The target is curlin from Pseudomonas.

Target sequence: MNTATVLRITTLLAFGLGSGALPAADLMENFDLAGGNADLASPQSVSLDQQALIRQVGEANVALLSQSGQSLLGQIVQNGSDQEAYILQEGVANLASITQQGVGNQAYISQSGAYNQAQIDQVGAYNSASIAQSGEGLNSSITQHGNGLSVQVIQH

Starting binder sequence: MVIRMEKSDDRAVLIIKISDDDEVDEDELIEEIKEMLEEMKDYPNRIFIFQIDSNDEKGLSLAKSVMKLYREFRRELRKDRDEFEYEE

The two are predicted to dock like this:
Amino acid sequence: MNTATVLRITTLLAFGLGSGALPAADLMENFDLAGGNADLASPQSVSLDQQALIRQVGEANVALLSQSGQSLLGQIVQNGSDQEAYILQEGVANLASITQQGVGNQAYISQSGAYNQAQIDQVGAYNSASIAQSGEGLNSSITQHGNGLSVQVIQH
Amino acid sequence: MVIRMEKSDDRAVLIIKISDDDEVDEDELIEEIKEMLEEMKDYPNRIFIFQIDSNDEKGLSLAKSVMKLYREFRRELRKDRDEFEYEE
Repeated sequence: MNTATVLRITTLLAFGLGSGALPAADLMENFDLAGGNADLASPQSVSLDQQALIRQVGEANVALLSQSGQSLLGQIVQNGSDQEAYILQEGVANLASITQQGVGNQAYISQSGAYNQAQIDQVGAYNSASIAQSGEGLNSSITQHGNGLSVQVIQH
Repeated sequence: MVIRMEKSDDRAVLIIKISDDDEVDEDELIEEIKEMLEEMKDYPNRIFIFQIDSNDEKGLSLAKSVMKLYREFRRELRKDRDEFEYEE
């Protein structure tokens, strides 16, 4: 049972880096205070930026999000214990999402190229999922509801 | 360039953001990251955010170096845990 303190850490988003000296920590803090990304209903302001959204609740969870390139969106949501989520994105316009609920689940997404989409959803215990995309316009999704399940997808 | 670690009772967050026009001494940065990773061993909840907004060879090489360092860190964590927590 996870009755411990709920700590919300939302990391976002360096917008307007042309002359902006805003550190990512300032944006992350402001985003937490605003309670969302739509504070200024801005017109889907086109950003050639890297977006990282992480929500972690529970105990002994590990989330890593590494982005190299432009127009990248990575999202990790963990609720539970002893879970590991890794998103590695390189290139342009890649989207990755990991959602984990339970115990000991492991998820890994690696994207290299452009316009790739990957999603991993895990509910249960000790499930393992991996998606590796290397190319253009690739799309994959893994959904695991169970215990000790293991799935790997590799696309080129 | 942003290098920031935020800590709470049971969570540590490491944020590294490197922009295209940052002047980065890779050796110094790697050593600083090593020290931060060692400190993160004390926290069971861990968040790592590494963003490189650079398209040049230097930025890509740095991204690879940081990920290699993280993989070594994770491997050491598993070894230590297995030696003391290995049951069955």

All structures and outcomes here are computed predictions, and no binding has been measured.

The first candidate, F50I, underperforms the starting design in silico. In the binder's third strand, isoleucine keeps the backbone hydrogen bonds Phe50 makes with target Leu65 and Gln67 and still packs against Ser66. The pose shifts, however, and the binder's second helix loses packing from Met67 to target Leu88 and from Tyr70 to target Leu64. The aromatic ring may help position that helix.

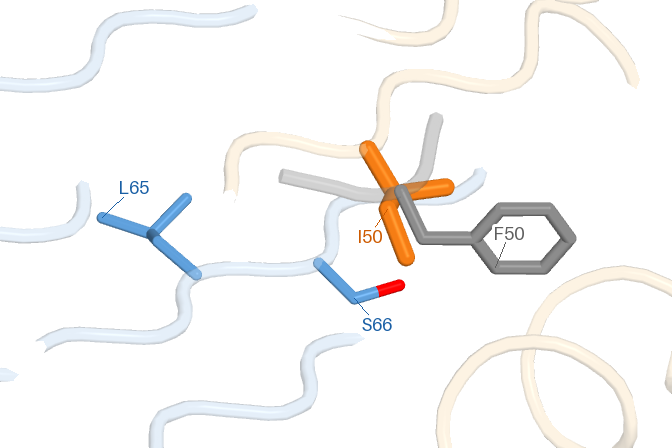
F50I beside target Leu65 and Ser66, with the old side chain gray, the new one orange and target residues blue. Only one of the repeated predictions is pictured each time, with dashes for its possible hydrogen bonds; only those that persist from model to model count as bonds in the text.

With P44S, predicted binding is stronger. Pro44, in the loop before the third strand, only rests against target Ala60. Serine keeps that contact and adds a hydrogen bond to the Ala60 backbone, plausibly because it has donor groups that proline lacks. This becomes the working design.

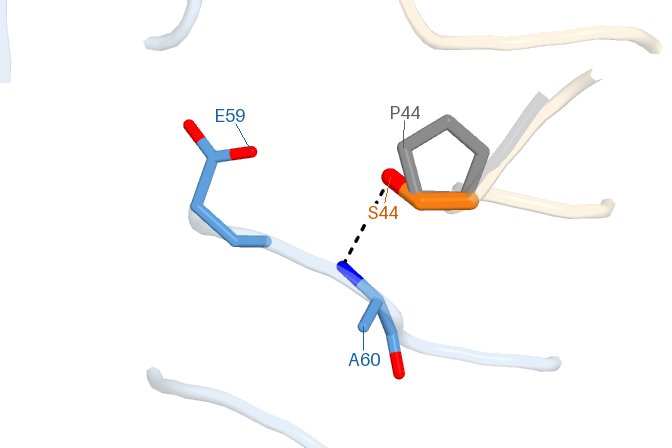
P44S with target Glu59 and Ala60.

L60I leaves predicted binding essentially unchanged. Leu60, in the second helix, only grazes target Glu90, and isoleucine makes no lasting contact, so little seems to be at stake. Leucine stays.

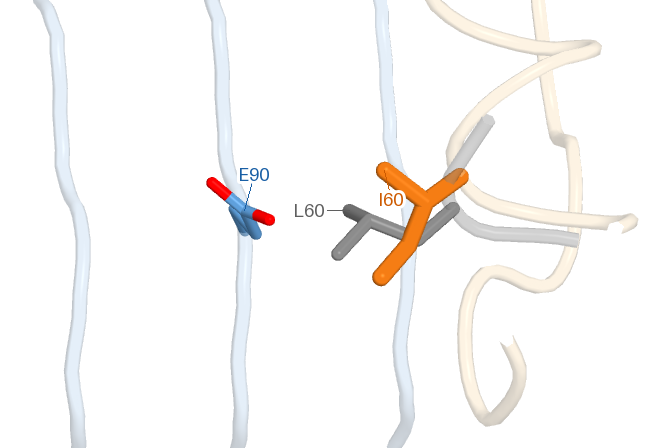
L60I with target Glu90.

The candidate carrying D9L and Q51N underperforms badly in silico, with no reliable pose. Loop residue Asp9 has no stable target contact, while Gln51, in the third strand, hydrogen bonds to target Gln67 and the backbone of Gln50. The shorter asparagine may not reach them, though D9L could also be responsible.

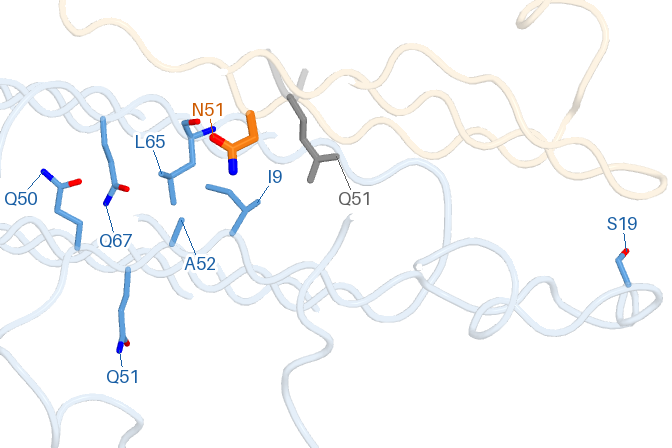
Q51N with target residues including Gln50, Ala52 and Gln67.

Predicted binding is also far weaker with E6P and F48N, and the model cannot place the binder confidently. Phe48 pairs with the backbone of target Ala63 and Leu65 and packs against Leu64, a surface poorly suited to polar asparagine. Glu6 makes no steady contact, but proline could disrupt the binder's first strand. Either substitution might account for the loss.

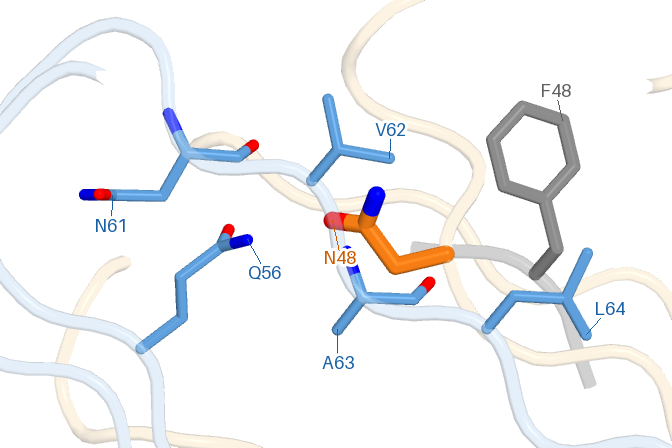
F48N laid onto the earlier pose, with target residues including Val62, Ala63 and Leu64.

R11T with I52V underperforms in silico. Arg11, in the second strand, hydrogen bonds to the side chain and backbone of target Gln56; threonine loses these bonds and touches target Thr5 instead. Val52, ending the third strand, retains backbone pairing with target Gln67, extends it to Gly69 and packs on Ser68. Losing arginine's reach is the likelier cost, although it is not tested alone.

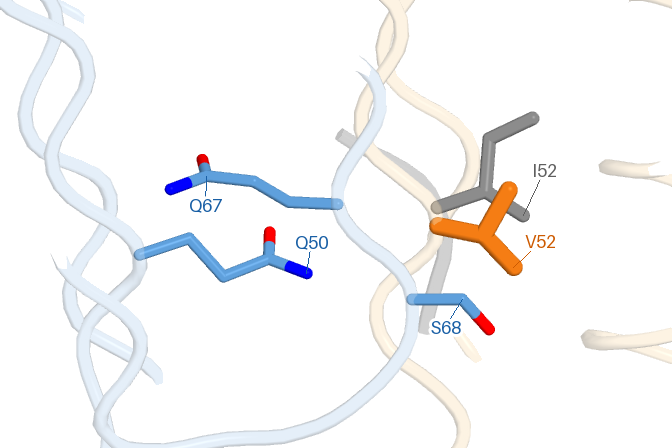
I52V with target Gln50, Gln67 and Ser68.

Combining S44Y and N55Y makes predicted binding much weaker, and the binder adopts a different pose. Tyr44 gives up serine's hydrogen bond and hardly reaches target Ala60. Asn55, in the loop after the third strand, brushes target Gln70, while Tyr55 only skims Val46, Ser68 and Gly69. Neither large ring finds substantial packing.

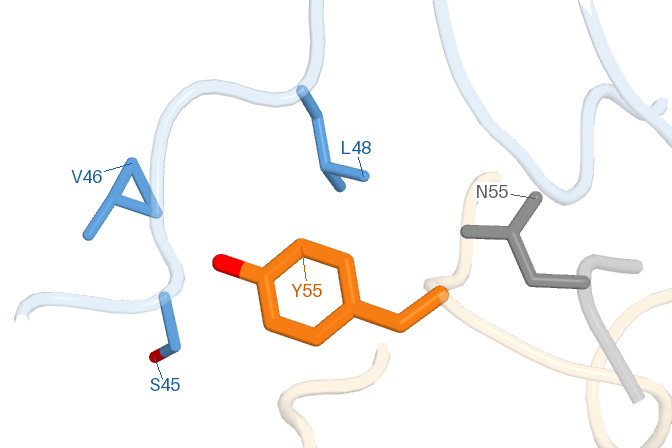
N55Y with target Ser45, Val46 and Leu48, the old binder laid onto the new pose.

The S8A and I47T candidate underperforms by a wide margin in silico. Position 8, in the first strand, stays clear of the target. In the third strand, Ile47 packs against target Ile54 and Gln56; threonine keeps the former contact but hydrogen bonds to Gln56 instead. The pose shifts and Ser44 loses its bond to target Ala60. This patch may prefer nonpolar bulk to an added hydrogen bond.

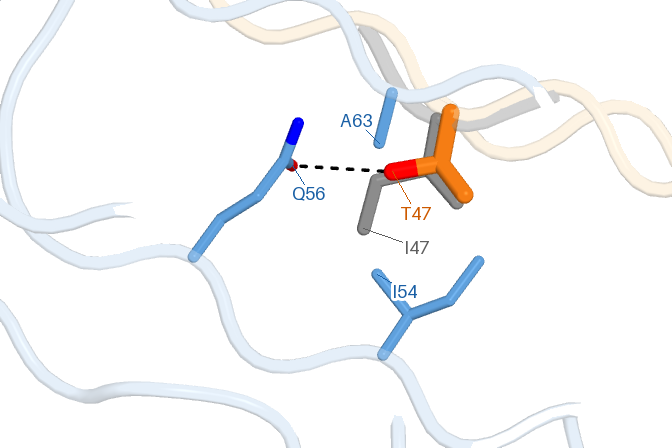
I47T with target Ile54, Gln56 and Ala63, the old binder laid onto the new pose.

For I15T with D53Q, predicted binding is weaker and the pose is different. Position 15, in the second strand, has no steady target contact either way. Loop residue Asp53 lightly touches target Gln50, and glutamine adds only a glancing contact with Gln67. These contacts do not explain the decline.

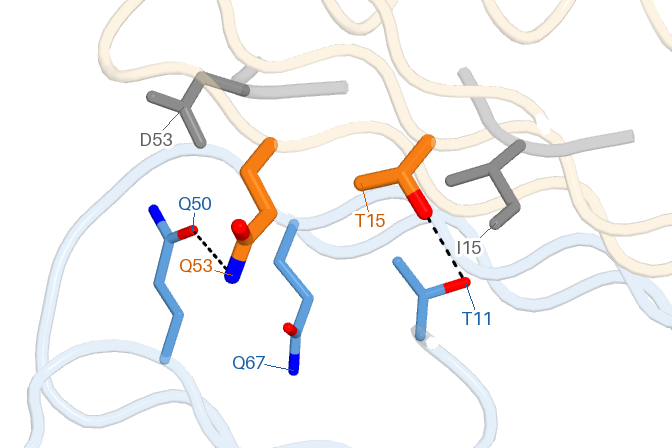
D53Q and I15T with target Thr11, Gln50 and Gln67, the old binder laid onto the new pose.

I47L together with F50L greatly underperforms in silico, yielding no dependable pose. Ile47's packing on target Ile54 and Gln56 and Phe50's on Ser66 are altered at once. Leucine is also hydrophobic, so shape may matter, as may its lower preference for strands.

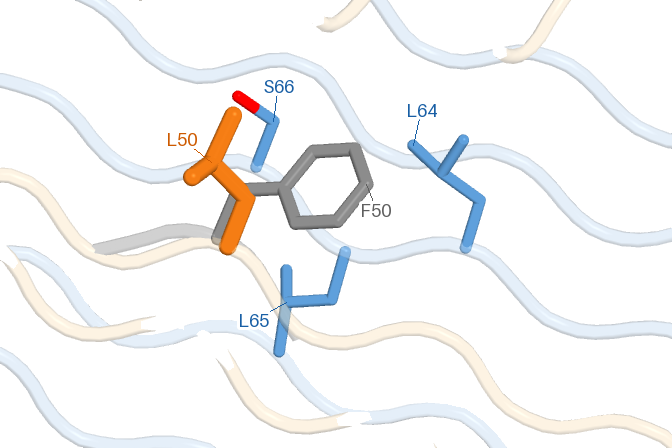
F50L with target Leu64, Leu65 and Ser66.

I15P and Q51M give far weaker predicted binding, again without a credible pose. Proline removes a backbone donor from the second strand, and methionine lacks the amide with which Gln51 bonds to target Gln50 and Gln67. Damage to the fold and to the interface cannot be separated here.

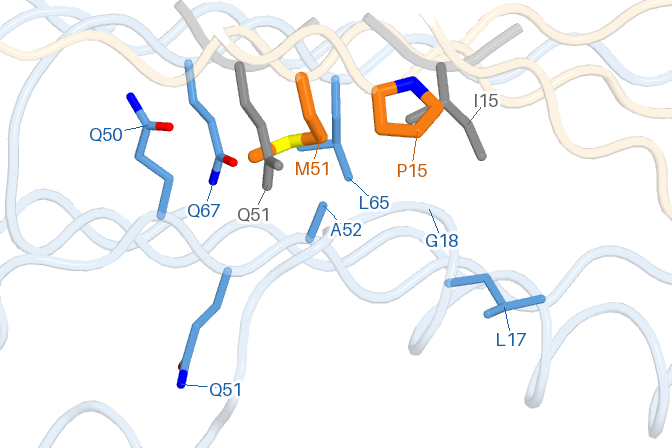
Q51M and I15P laid onto the earlier pose, with target residues including Gln50 and Gln67.

On its own, I52R underperforms in silico. Like valine earlier, arginine keeps the pairing with target Gln67, gains backbone bonds to Gln50 and Gly69, and packs on Ser68. But the pose shifts, and binder Tyr70 loses its hydrogen bond to target Tyr86. The charge finds no partner, which may make arginine a poor fit.

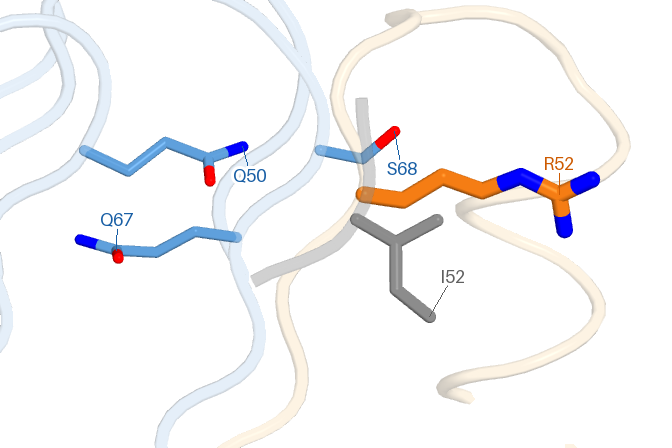
I52R with target Gln50, Gln67 and Ser68.

Predicted binding is much weaker for I15F plus I47L. Phe15 makes no lasting target contact, and Leu47 packs on target Ile54 and Ala63, leaving Gln56. In the shifted pose, binder Arg11 and Asn45 also lose contacts with Gln56. A weakened hold around that residue is a possible cause, though neither substitution is isolated.

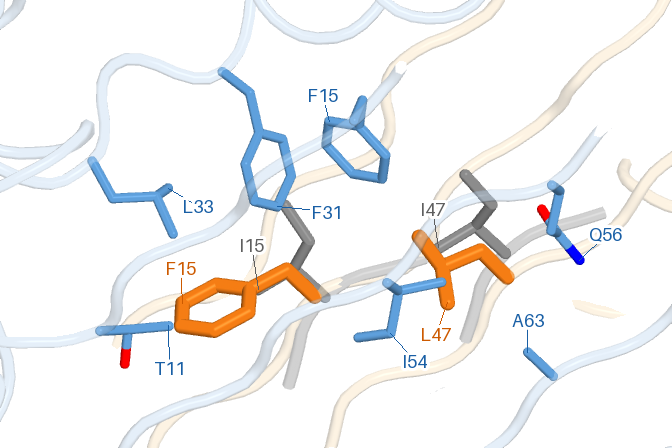
I47L and I15F with target residues including Ile54, Gln56 and Ala63, the old binder laid onto the new pose.

The D10L and R46M candidate underperforms sharply in silico. Leu10, in a loop, grazes target Glu59, where aspartate had no steady contact. Met46 preserves arginine's backbone bonds to target Gln56, Asn61 and Ala63 and adds packing on Val62. The pose shifts, costing Ser44 its packing on target Ala60 and Tyr70 its bond to target Tyr86, but the local contacts leave so large a drop unexplained.

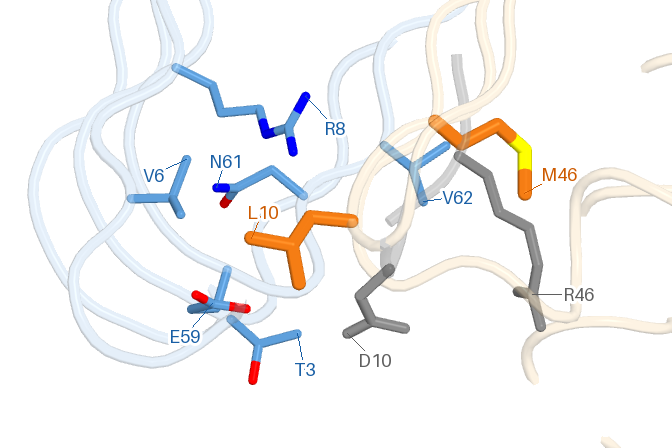
R46M and D10L with target residues including Glu59, Asn61 and Val62.

I52V paired with R74H outperforms the working design in silico. Val52 again bonds through its backbone to target Gln50, Gln67 and Gly69 and packs on Ser68. In the second helix, His74 trades arginine's salt bridge with target Glu84 and hydrogen bond to Tyr86 for packing on Val62. The pose shifts, bringing binder Ser54 and Asn55 against target Gly69 and giving Leu60 a backbone bond to target Ser68. The smaller side chains may let the binder settle closer, though neither can be credited alone. Both are carried forward.

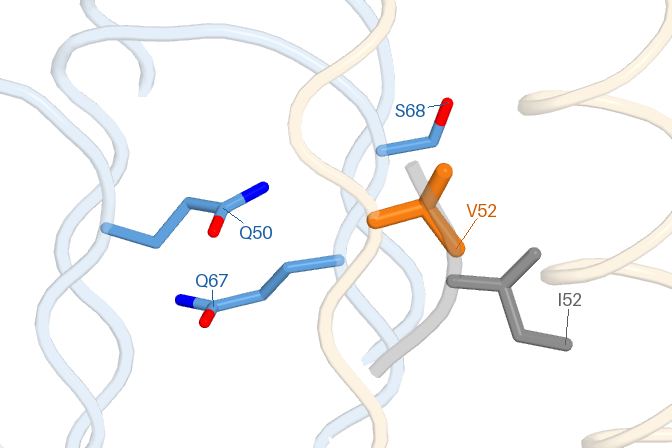
I52V with target Gln50, Gln67 and Ser68.

Adding F48L and L60I makes predicted binding stronger. Leu48 retains phenylalanine's pairing with target Ala63 and Leu65 and its packing on Leu64. Ile60, like leucine in this pose, packs on target Glu90 and bonds through its backbone to Ser68. Binder Asn45 gains a hydrogen bond to target Asn61, but the contacts otherwise say little about the gain. L60I was neutral on an earlier background, which hints at F48L without proving it. Both are kept.

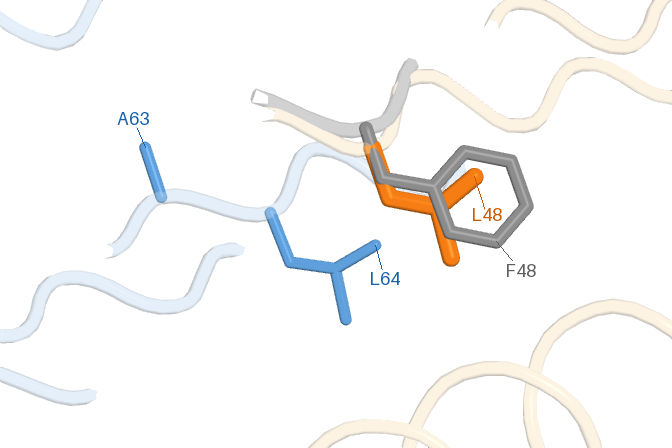
F48L with target Ala63 and Leu64.

The best design overall carries P44S, F48L, I52V, L60I and R74H. It far outperforms the starting design in silico, with a confidently predicted interface.

Final binder sequence: MVIRMEKSDDRAVLIIKISDDDEVDEDELIEEIKEMLEEMKDYSNRILIFQVDSNDEKGISLAKSVMKLYREFHRELRKDRDEFEYEE

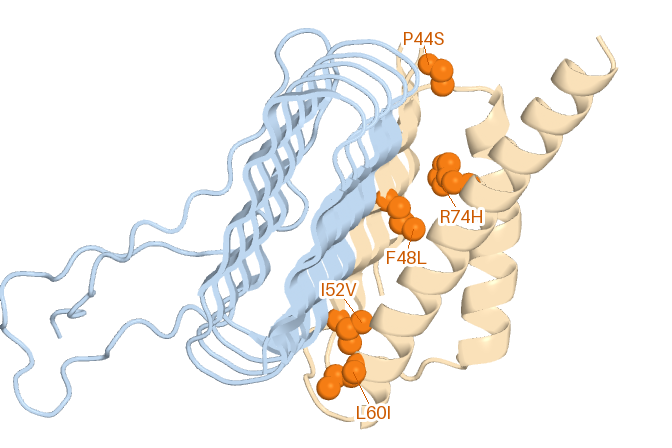
The final complex, with the target pale blue, the binder pale orange and side chains that differ from the start as orange spheres.

For this target, the predictions favor a binder strand that pairs with the backbone from target Asn61 to Gly69, using binder positions 46, 48, 50 and 52. Along it, they favor a hydrophobic residue at 48 against target Leu64, phenylalanine at 50 by Ser66, and a compact branched residue at 52. On the other face, binder Ile47 and Ile49 cover target Ile54, and Gln51 offers an amide to target Gln50 and Gln67. At one end, a small hydrogen-bonding residue at 44 engages target Ala60, while the long Arg11 reaches target Gln56.

The second helix supplies the other main surface. Binder Met67 and Tyr70 pack around target Leu64 and Tyr86, Ile60 lies against target Glu90, His74 against target Val62, and Arg78 forms a salt bridge with target Glu84.

The predictions disfavor isoleucine at 50 and arginine at 52. Less certainly, since these come only in pairs, they argue against prolines within strands, bulky rings at 44 and 55, asparagine at 48, and replacing Arg11, Arg46, Ile47 or Gln51. Keeping the strand's backbone bonds is not enough, as several candidates retain them and still underperform in silico.